At the centre of this site is a tryptophan, set on a helix among phenylalanines and other hydrophobic side chains, with a pair of arginines a few turns away. It belongs to our target, an asparagine synthetase domain-containing protein from Actinomycetes.

The target sequence: MPIRHWLRDEMYGWARDIVRDSQADHLVDLAAVSRMIDAHREGPIDHSRRIWTLLVFLIWHGIFVEDRIRPEIPEPAYPVML

We start from this antibody Fv: VH: QVQLVQSGAEVKKPGSSVKVSCKASGGNIRKLIISWVRQAPGQGLEWMGWIFVYLGKPNYAQKFQGRVIITADESSNTAYMELNSLKSEDTAVYYCAKIDFFYDPDDPTDIALAPDIWGQGTMVTVSS VL: DIVLTQTPLSLPVSLGDQASISCRSSQSLVDSDGYTSLHWYLQKPGQSPKLLIYKVSNRASGVPDRFSGSGSGTDFTLKISRVEAEDLGVYFCSQDYDFDPDTFGAGTKLELK

Predicted complex (target, then binder):
């Protein structure tokens, strides 16, 4: 799966939105995660493994702790990342 | 607190299939990420795949892609692993495990995923 | 493919001894951000594996401070400062540097002399 490339292009905005909307700032430095996503897109270093793990957690937190994300939405992007 | 209880031991012939169940109690399986790991006799652990139950999309280890099917049934609170085209080298104990998130206090931009609650294991023996 | 090689395969000890178990990776486990996802599990006889140490040196909840992990790059060590009877069993290292698949070492059996 070419997640490295997708996080630099078609999934970049989605990844930024997941971080922006998250309420997990007491556990994760969300501002730093946003900078990591930007550094992955703009720079030569591949941050995709850490970004992916963080997105899995932030999505899980958004569904089950925050009660904010609903899977009845036909959102194929979540299954692709997970 | 969640517990995982697996189906009983099975004896299978080469070329057949096995489907192992993993029933959650003390919690709703829809909230879980379930991993499947096997251990051949006297051998180490081998990861097979995992499923984020709520999203319903499994991920498979490359070695098992095409032979393994991982599913979950929220109504019975049970996850399943089906392994097809069995061979004698598939003889192993098969475990389900709940993946948890582990916070690193020295790095607030990193979360580890690792199984922490395991089922009791299901022995599958493949013999002619 | 990343191969984890554990040494020794069997480690006979007396209770109260210090024990040291090695895990060597076929390639560096340091990711592009300088972090390493190497974990340690204990499997007691007749039981399923239990997480002890995650990300090289972090003890899982309820794990006594006599367990410590260290290492970097390709060489990692689990130490038990004073072995107790409940510590006997097989210790596995594992890695998730490449998301698919997790790989495990072959195990080190900690057993009484």
């Amino acid at each position: 799966m070419p997640i490295r490339h997708w996080l630099r292009d078609e999934m970049y905005g989605w990844a930024r939105d997941i971080v922006r909307d998250s309420q997990a700032d007491h556990l994760v430095d969300l501002a730093a995660v946003s900078r990591m996503i930007d550094a992955h897109r703009e720079g030569p270093i591949d941050h995709s493994r850490r970004i992916w793990t963080l997105l899995v957690f932030l999505i899980w937190h958004g569904i089950f702790v925050e009660d904010r994300i609903r899977p009845e939405i036909p959102e194929p992007a979540y299954p692709v990342m997970l | 607190q969640v517990q995982l209880v697996q189906s009983g031991a099975e004896v299978k012939k080469p070329g057949s299939s096995v489907k192992v169940s993993c029933k959650a109690s003390g919690g709703n399986i829809r909230k879980l990420i379930i991993s499947w790991v096997r251990q051949a006799p006297g051998q180490g652990l081998e990861w097979m795949g995992w499923i984020f139950v709520y999203l319903g999309k499994p991920n498979y280890a490359q070695k098992f892609q095409g032979r393994v099917i991982i599913t979950a049934d929220e109504s019975s609170n049970t996850a399943y692993m089906e392994l097809n085209s069995l061979k004698s080298e598939d003889t192993a104990v098969y475990y389900c495990a709940k993946i948890d998130f582990f916070y690193d206090p020295d790095d607030p931009t990193d979360i580890a995923l690792a199984p922490d609650i395991w089922g009791q294991g299901t022995m599958v023996t493949v013999s002619s | 493919d990343i191969v984890l090689t554990q040494t020794p395969l069997s480690l006979p000890v007396s209770l109260g001894d210090q024990a040291s178990i090695s895990c060597r990776s076929s390639q560096s486990l340091v990711d592009s951000d300088g972090y390493t996802s190497l974990h340690w599990y204990l499997q007691k006889p007749g039981q399923s594996p239990k997480l002890l140490i995650y990300k090289v040196s972090n003890r899982a909840s309820g794990v006594p401070d006599r367990f410590s992990g260290s290492g970097s790059g390709t060489d990692f060590t689990l130490k038990i400062s004073r072995v107790e009877a409940e510590d006997l069993g097989v210790y596995f290292c594992s890695q998730d540097y490449d998301f698919d698949p997790d790989t495990f070492g072959a195990g080190t059996k900690l057993e009484l002399k």

Every structure here is computed, and each outcome reflects a prediction about the interface, with no affinity ever measured. Binder residues carry the prefix VH or VL and are numbered sequentially along each chain; target residues have no prefix. Each round makes replacements in the reference, the best design so far.

## Round 1: VH 31, VL 32 and VL 35

We begin with VH K31->Y, VL S32->R and VL Y35->D, and computed binding goes down. The new tyrosine reaches I63 and P71, but the backbone hydrogen bond to W60 disappears. The arginine only grazes D46, whose backbone the serine bonds to. The aspartate trades packing against R50 for a salt bridge. The lost hydrogen bonds may outweigh the gains, though we cannot blame any one replacement.

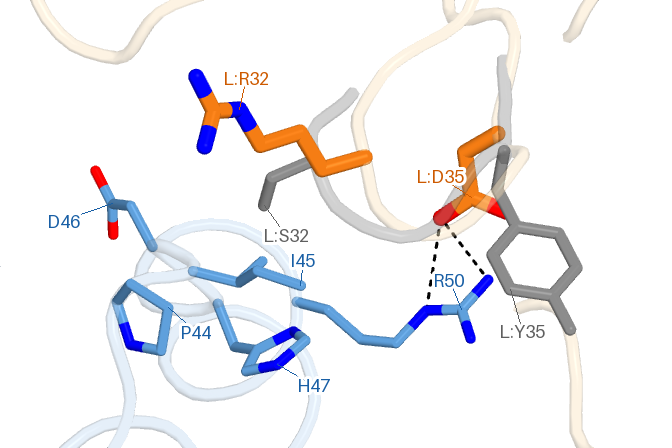
VL S32->R and VL Y35->D beside target D46, H47 and R50, with old side chains in gray, new ones in orange and target residues in blue. Dashes in these pictures mark polar contacts in a single prediction; the description keeps to bonds found in a majority of the models.

## Round 2: VH 57

VH K57->Y gives a poorer predicted binder. Both side chains merely skim the target near L82, so local contacts explain little. Farther off, VH T109 loses its packing against A32 and V33, which may contribute.

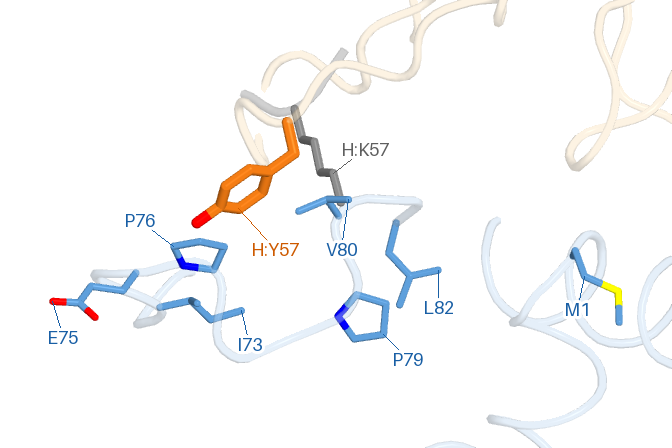
VH K57->Y near target I73, E75, P79, V80 and L82.

## Round 3: VH 101

VH F101->M is predicted to weaken binding severely. In the reference, this CDR-H3 ring lies against V56, F57 and the central tryptophan, W60. With methionine, the antibody cannot be placed reliably on the target. A flexible chain is probably a poor substitute for a flat ring among these aromatics.

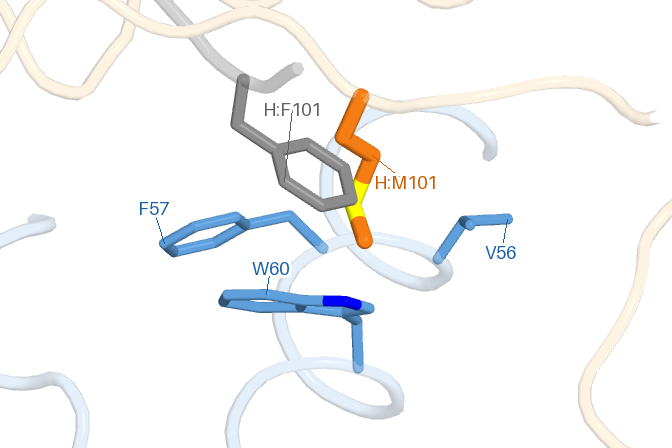
VH F101->M with target V56, F57 and W60.

## Round 4: VH 54, VH 107 and VL 33

Together, VH Y54->S, VH D107->W and VL D33->W leave computed binding about level, and the reference stands. Serine keeps the contact with F64 but gives up I63 and P71. Both aspartates' salt bridges to R50 vanish, while VL D31 forms one instead and VL W33 meets M36. Gains and losses may be cancelling.

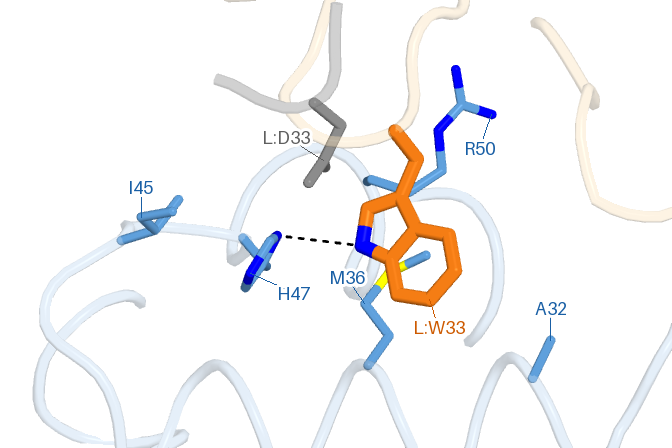
VL D33->W among target M36, H47 and R50.

## Round 5: VH 111

With VH I111->W, the prediction is essentially unchanged, so we keep isoleucine. Tryptophan still touches L54 and F57 and exchanges T53 for V28, but VH P108 loses its backbone hydrogen bond with D29. The extra bulk seems to fit at some cost to the surrounding loop.

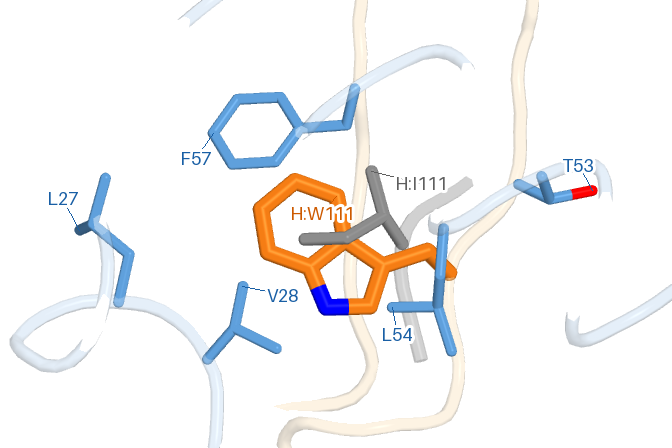
VH I111->W with target V28, T53, L54 and F57.

## Round 6: VL 38

VL L38->F is predicted to boost binding, and this design becomes the reference. Neither side chain makes lasting contact with the target, so the effect is presumably indirect, perhaps through the packing that supports the VL loops. Elsewhere, VL D96 gains a backbone hydrogen bond to R49, while VH T109 loses a hydrogen bond to R50 and its contact with V33.

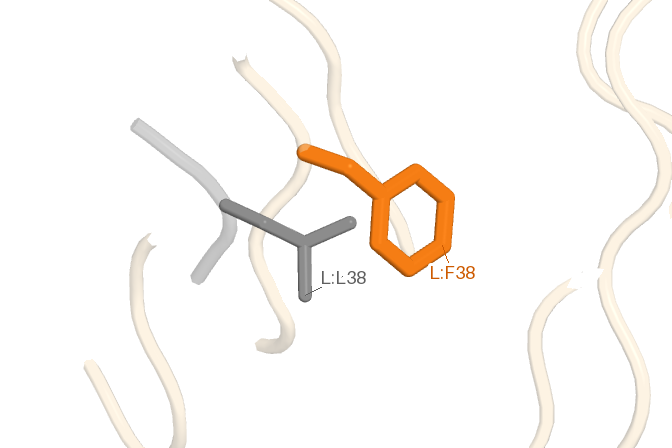
VL L38->F, with no target residue close enough to draw.

## Round 7: VH 113

Computed binding falls steeply with VH L113->K. The leucine rests against W52 and T53, whereas the lysine version yields no trustworthy arrangement of the complex. A charge is likely unwelcome on this largely nonpolar surface.

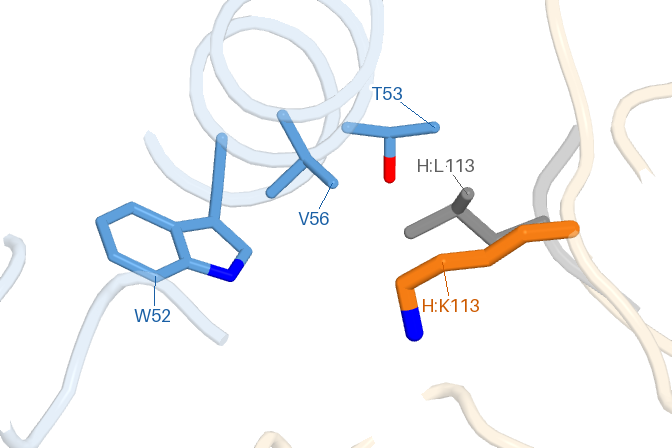
VH L113->K beside target W52, T53 and V56.

## Round 8: VH 107

On its own, VH D107->W comes out behind in the prediction. The aspartate pairs with R50, and the tryptophan finds no stable partner. Losing that salt bridge is the plausible cost. In round 4, the accompanying replacements, with VL D31 engaging R50, may have masked it.

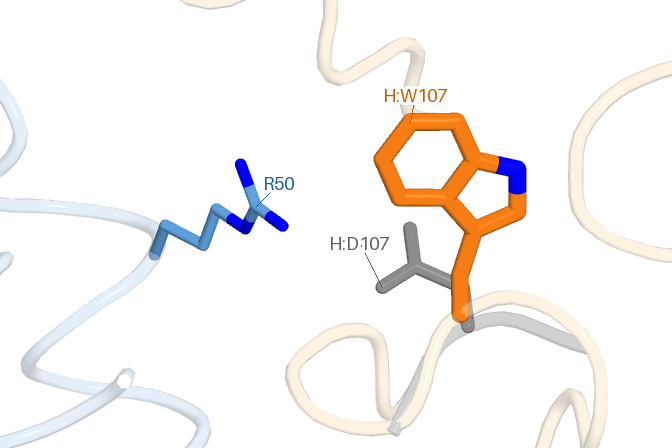
VH D107->W near target R50.

## Round 9: VH 101

VH F101->L makes a far poorer predicted binder. The ring's fit against V56, F57 and W60 gives way to a complex too uncertain to interpret. Leucine is hydrophobic too, which suggests that this patch also asks for size and flatness.

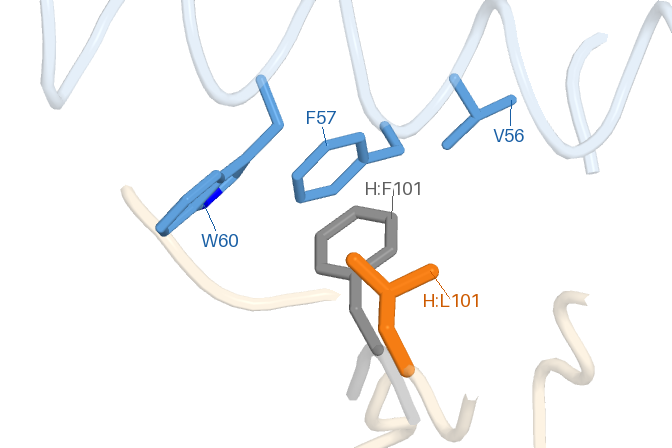
VH F101->L with target V56, F57 and W60.

## Round 10: VL 102

VL D102->W is predicted to diminish binding. Neither residue holds a contact with the target, but the surroundings shift. New hydrogen bonds reach R49 and R50, while VL D98 loses its backbone bond to R49, VH L55 leaves Y78 and VH L113 leaves W52. The bulky ring may be disturbing neighbouring loops.

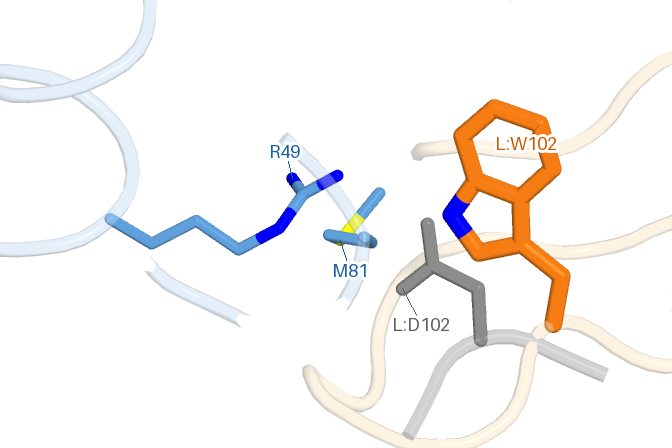
VL D102->W with target R49 and M81.

## Round 11: VH 101

VH F101->M returns, now alongside VL F38, and computed binding goes down sharply. Once more, no dependable pose emerges without the ring against V56, F57 and W60. The change in VL evidently does not compensate.

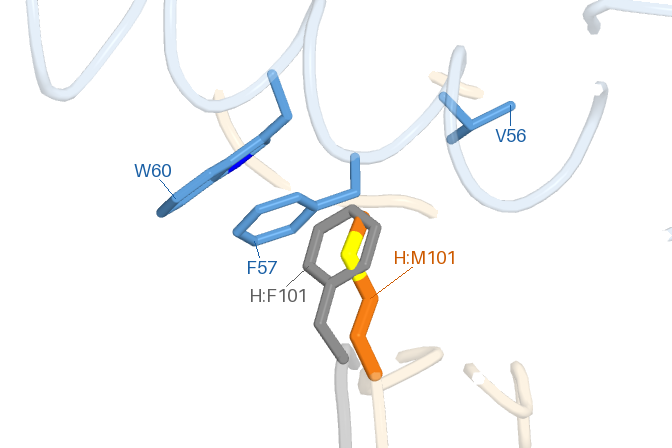
VH F101->M beside target V56, F57 and W60.

## Round 12: VH 55, 102 and 103

The combination of VH L55->F, VH F102->Y and VH Y103->H comes out ahead in the prediction, and we carry all three forward. Where leucine touches Y78, VH F55 also spans I59, I63 and L82. VH Y102, like its predecessor, has no settled contact, and VH H103 lies against F57 where the tyrosine meets L27. Broader hydrophobic packing is an attractive explanation, but this round cannot divide the credit.

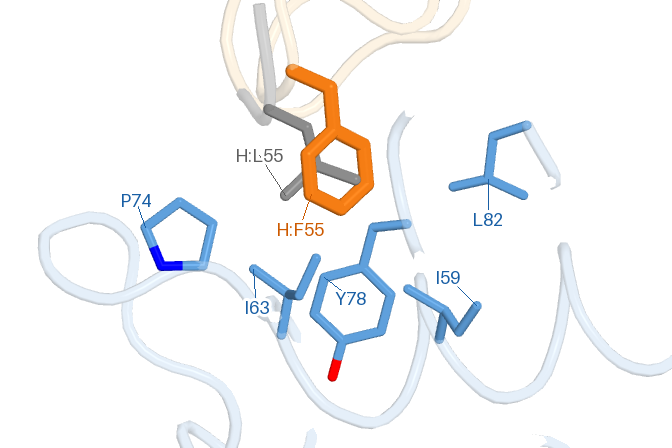
VH L55->F among target I59, I63, Y78 and L82.

## Round 13: VH 113

In the new reference, VH L113->K is again predicted to weaken binding greatly. The leucine's packing against W52 and T53 disappears, and lysine establishes nothing in its place. VH W50 also parts from W52, and VL D98 loses its salt bridge with R4, suggesting that the disruption spreads to both chains.

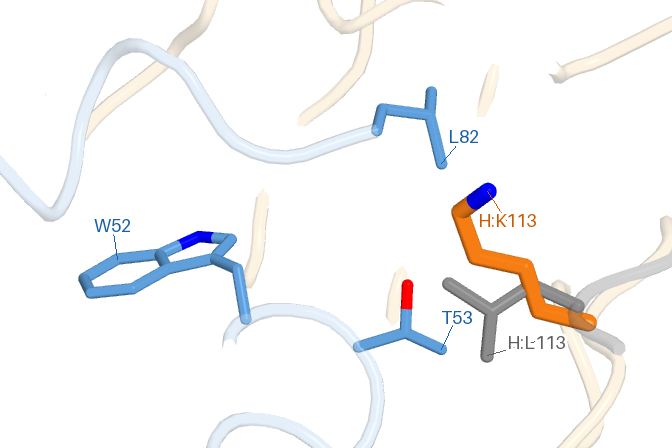
VH L113->K with target W52, T53 and L82.

## Round 14: VH 55

The reversal VH F55->L sends computed binding down. Leucine only brushes I59 and I73, where phenylalanine covers I59, I63, Y78 and L82. Because VH Y102 and VH H103 stay in place, this isolates a contribution from the ring, probably through its longer reach.

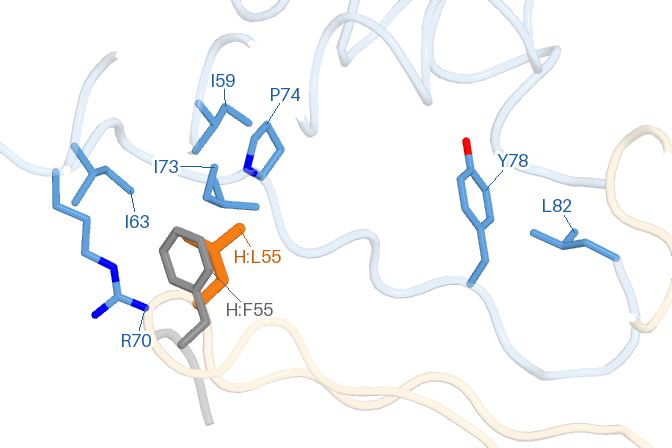
VH F55->L near target I59, I63, I73, Y78 and L82.

## Round 15: VH 54

VH Y54->V is predicted to strengthen binding, and it joins the reference. Valine keeps F64 and P71 while giving up I63 and a hydrogen bond to the R70 backbone. VH F55 now reaches P71, and VH R30 meets F64 as VH F52 leaves it. A compact hydrophobic residue may let its neighbours settle better. Serine in round 4 is small too, but it is polar and comes with other replacements.

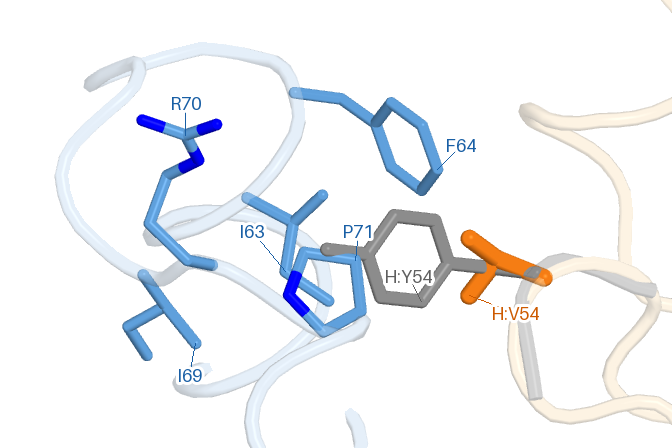
VH Y54->V beside target I63, F64, R70 and P71.

## Round 16: VL 33

VL D33->A makes little difference to computed binding, so the aspartate stays. Alanine gives up a hydrogen bond to H47 and a salt bridge with R50, and scarcely reaches the target. Those polar contacts may only just repay the cost of shedding water, consistent with the level result in round 4.

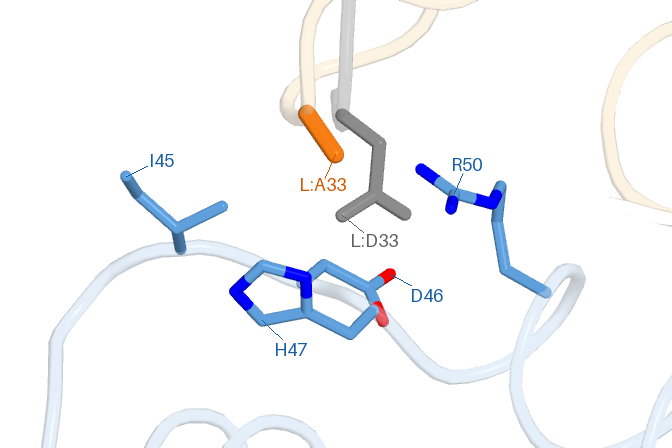
VL D33->A near target I45, D46, H47 and R50.

## What this target asks of a binder

The best design overall comes from round 15 and is a far better predicted binder than the start. It carries VH Y54->V, VH L55->F, VH F102->Y, VH Y103->H and VL L38->F.

Its sequence: VH: QVQLVQSGAEVKKPGSSVKVSCKASGGNIRKLIISWVRQAPGQGLEWMGWIFVVFGKPNYAQKFQGRVIITADESSNTAYMELNSLKSEDTAVYYCAKIDFYHDPDDPTDIALAPDIWGQGTMVTVSS VL: DIVLTQTPLSLPVSLGDQASISCRSSQSLVDSDGYTSFHWYLQKPGQSPKLLIYKVSNRASGVPDRFSGSGSGTDFTLKISRVEAEDLGVYFCSQDYDFDPDTFGAGTKLELK

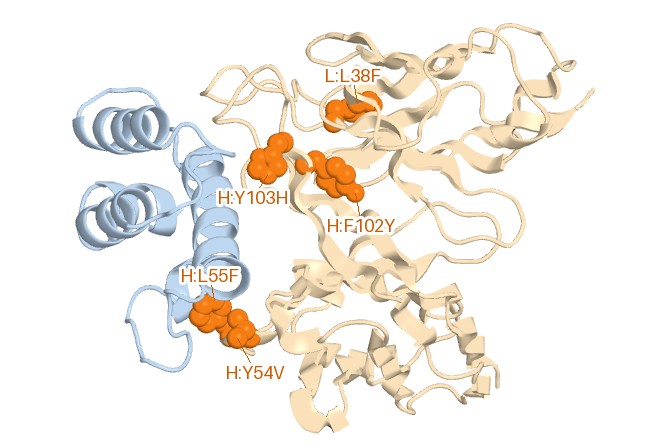
The whole final complex, with the target in pale blue, the binder in pale orange and side chains that differ from the start as orange spheres.

The predictions favor, above all, a close hydrophobic fit along the helix from W52 to F64. That means phenylalanine at VH 101 against V56, F57 and W60, and a nonpolar leucine at VH 113 against W52 and T53. In CDR-H2, they prefer a broad ring at VH 55 beside a compact valine at VH 54. VH 111 accepts isoleucine or tryptophan, and phenylalanine at VL 38 seems to help from behind the interface.

Around the polar edge, aspartates meet R4, R49 and R50, but a modelled salt bridge does not guarantee a benefit. VL D33 appears dispensable, while aspartate is favored over tryptophan at VH 107, although its bridge is absent from the final model. What the predictions most discourage is methionine or leucine at VH 101 and lysine at VH 113, followed by large aromatics that find little to touch, as at VH 57, VH 107 and VL 102.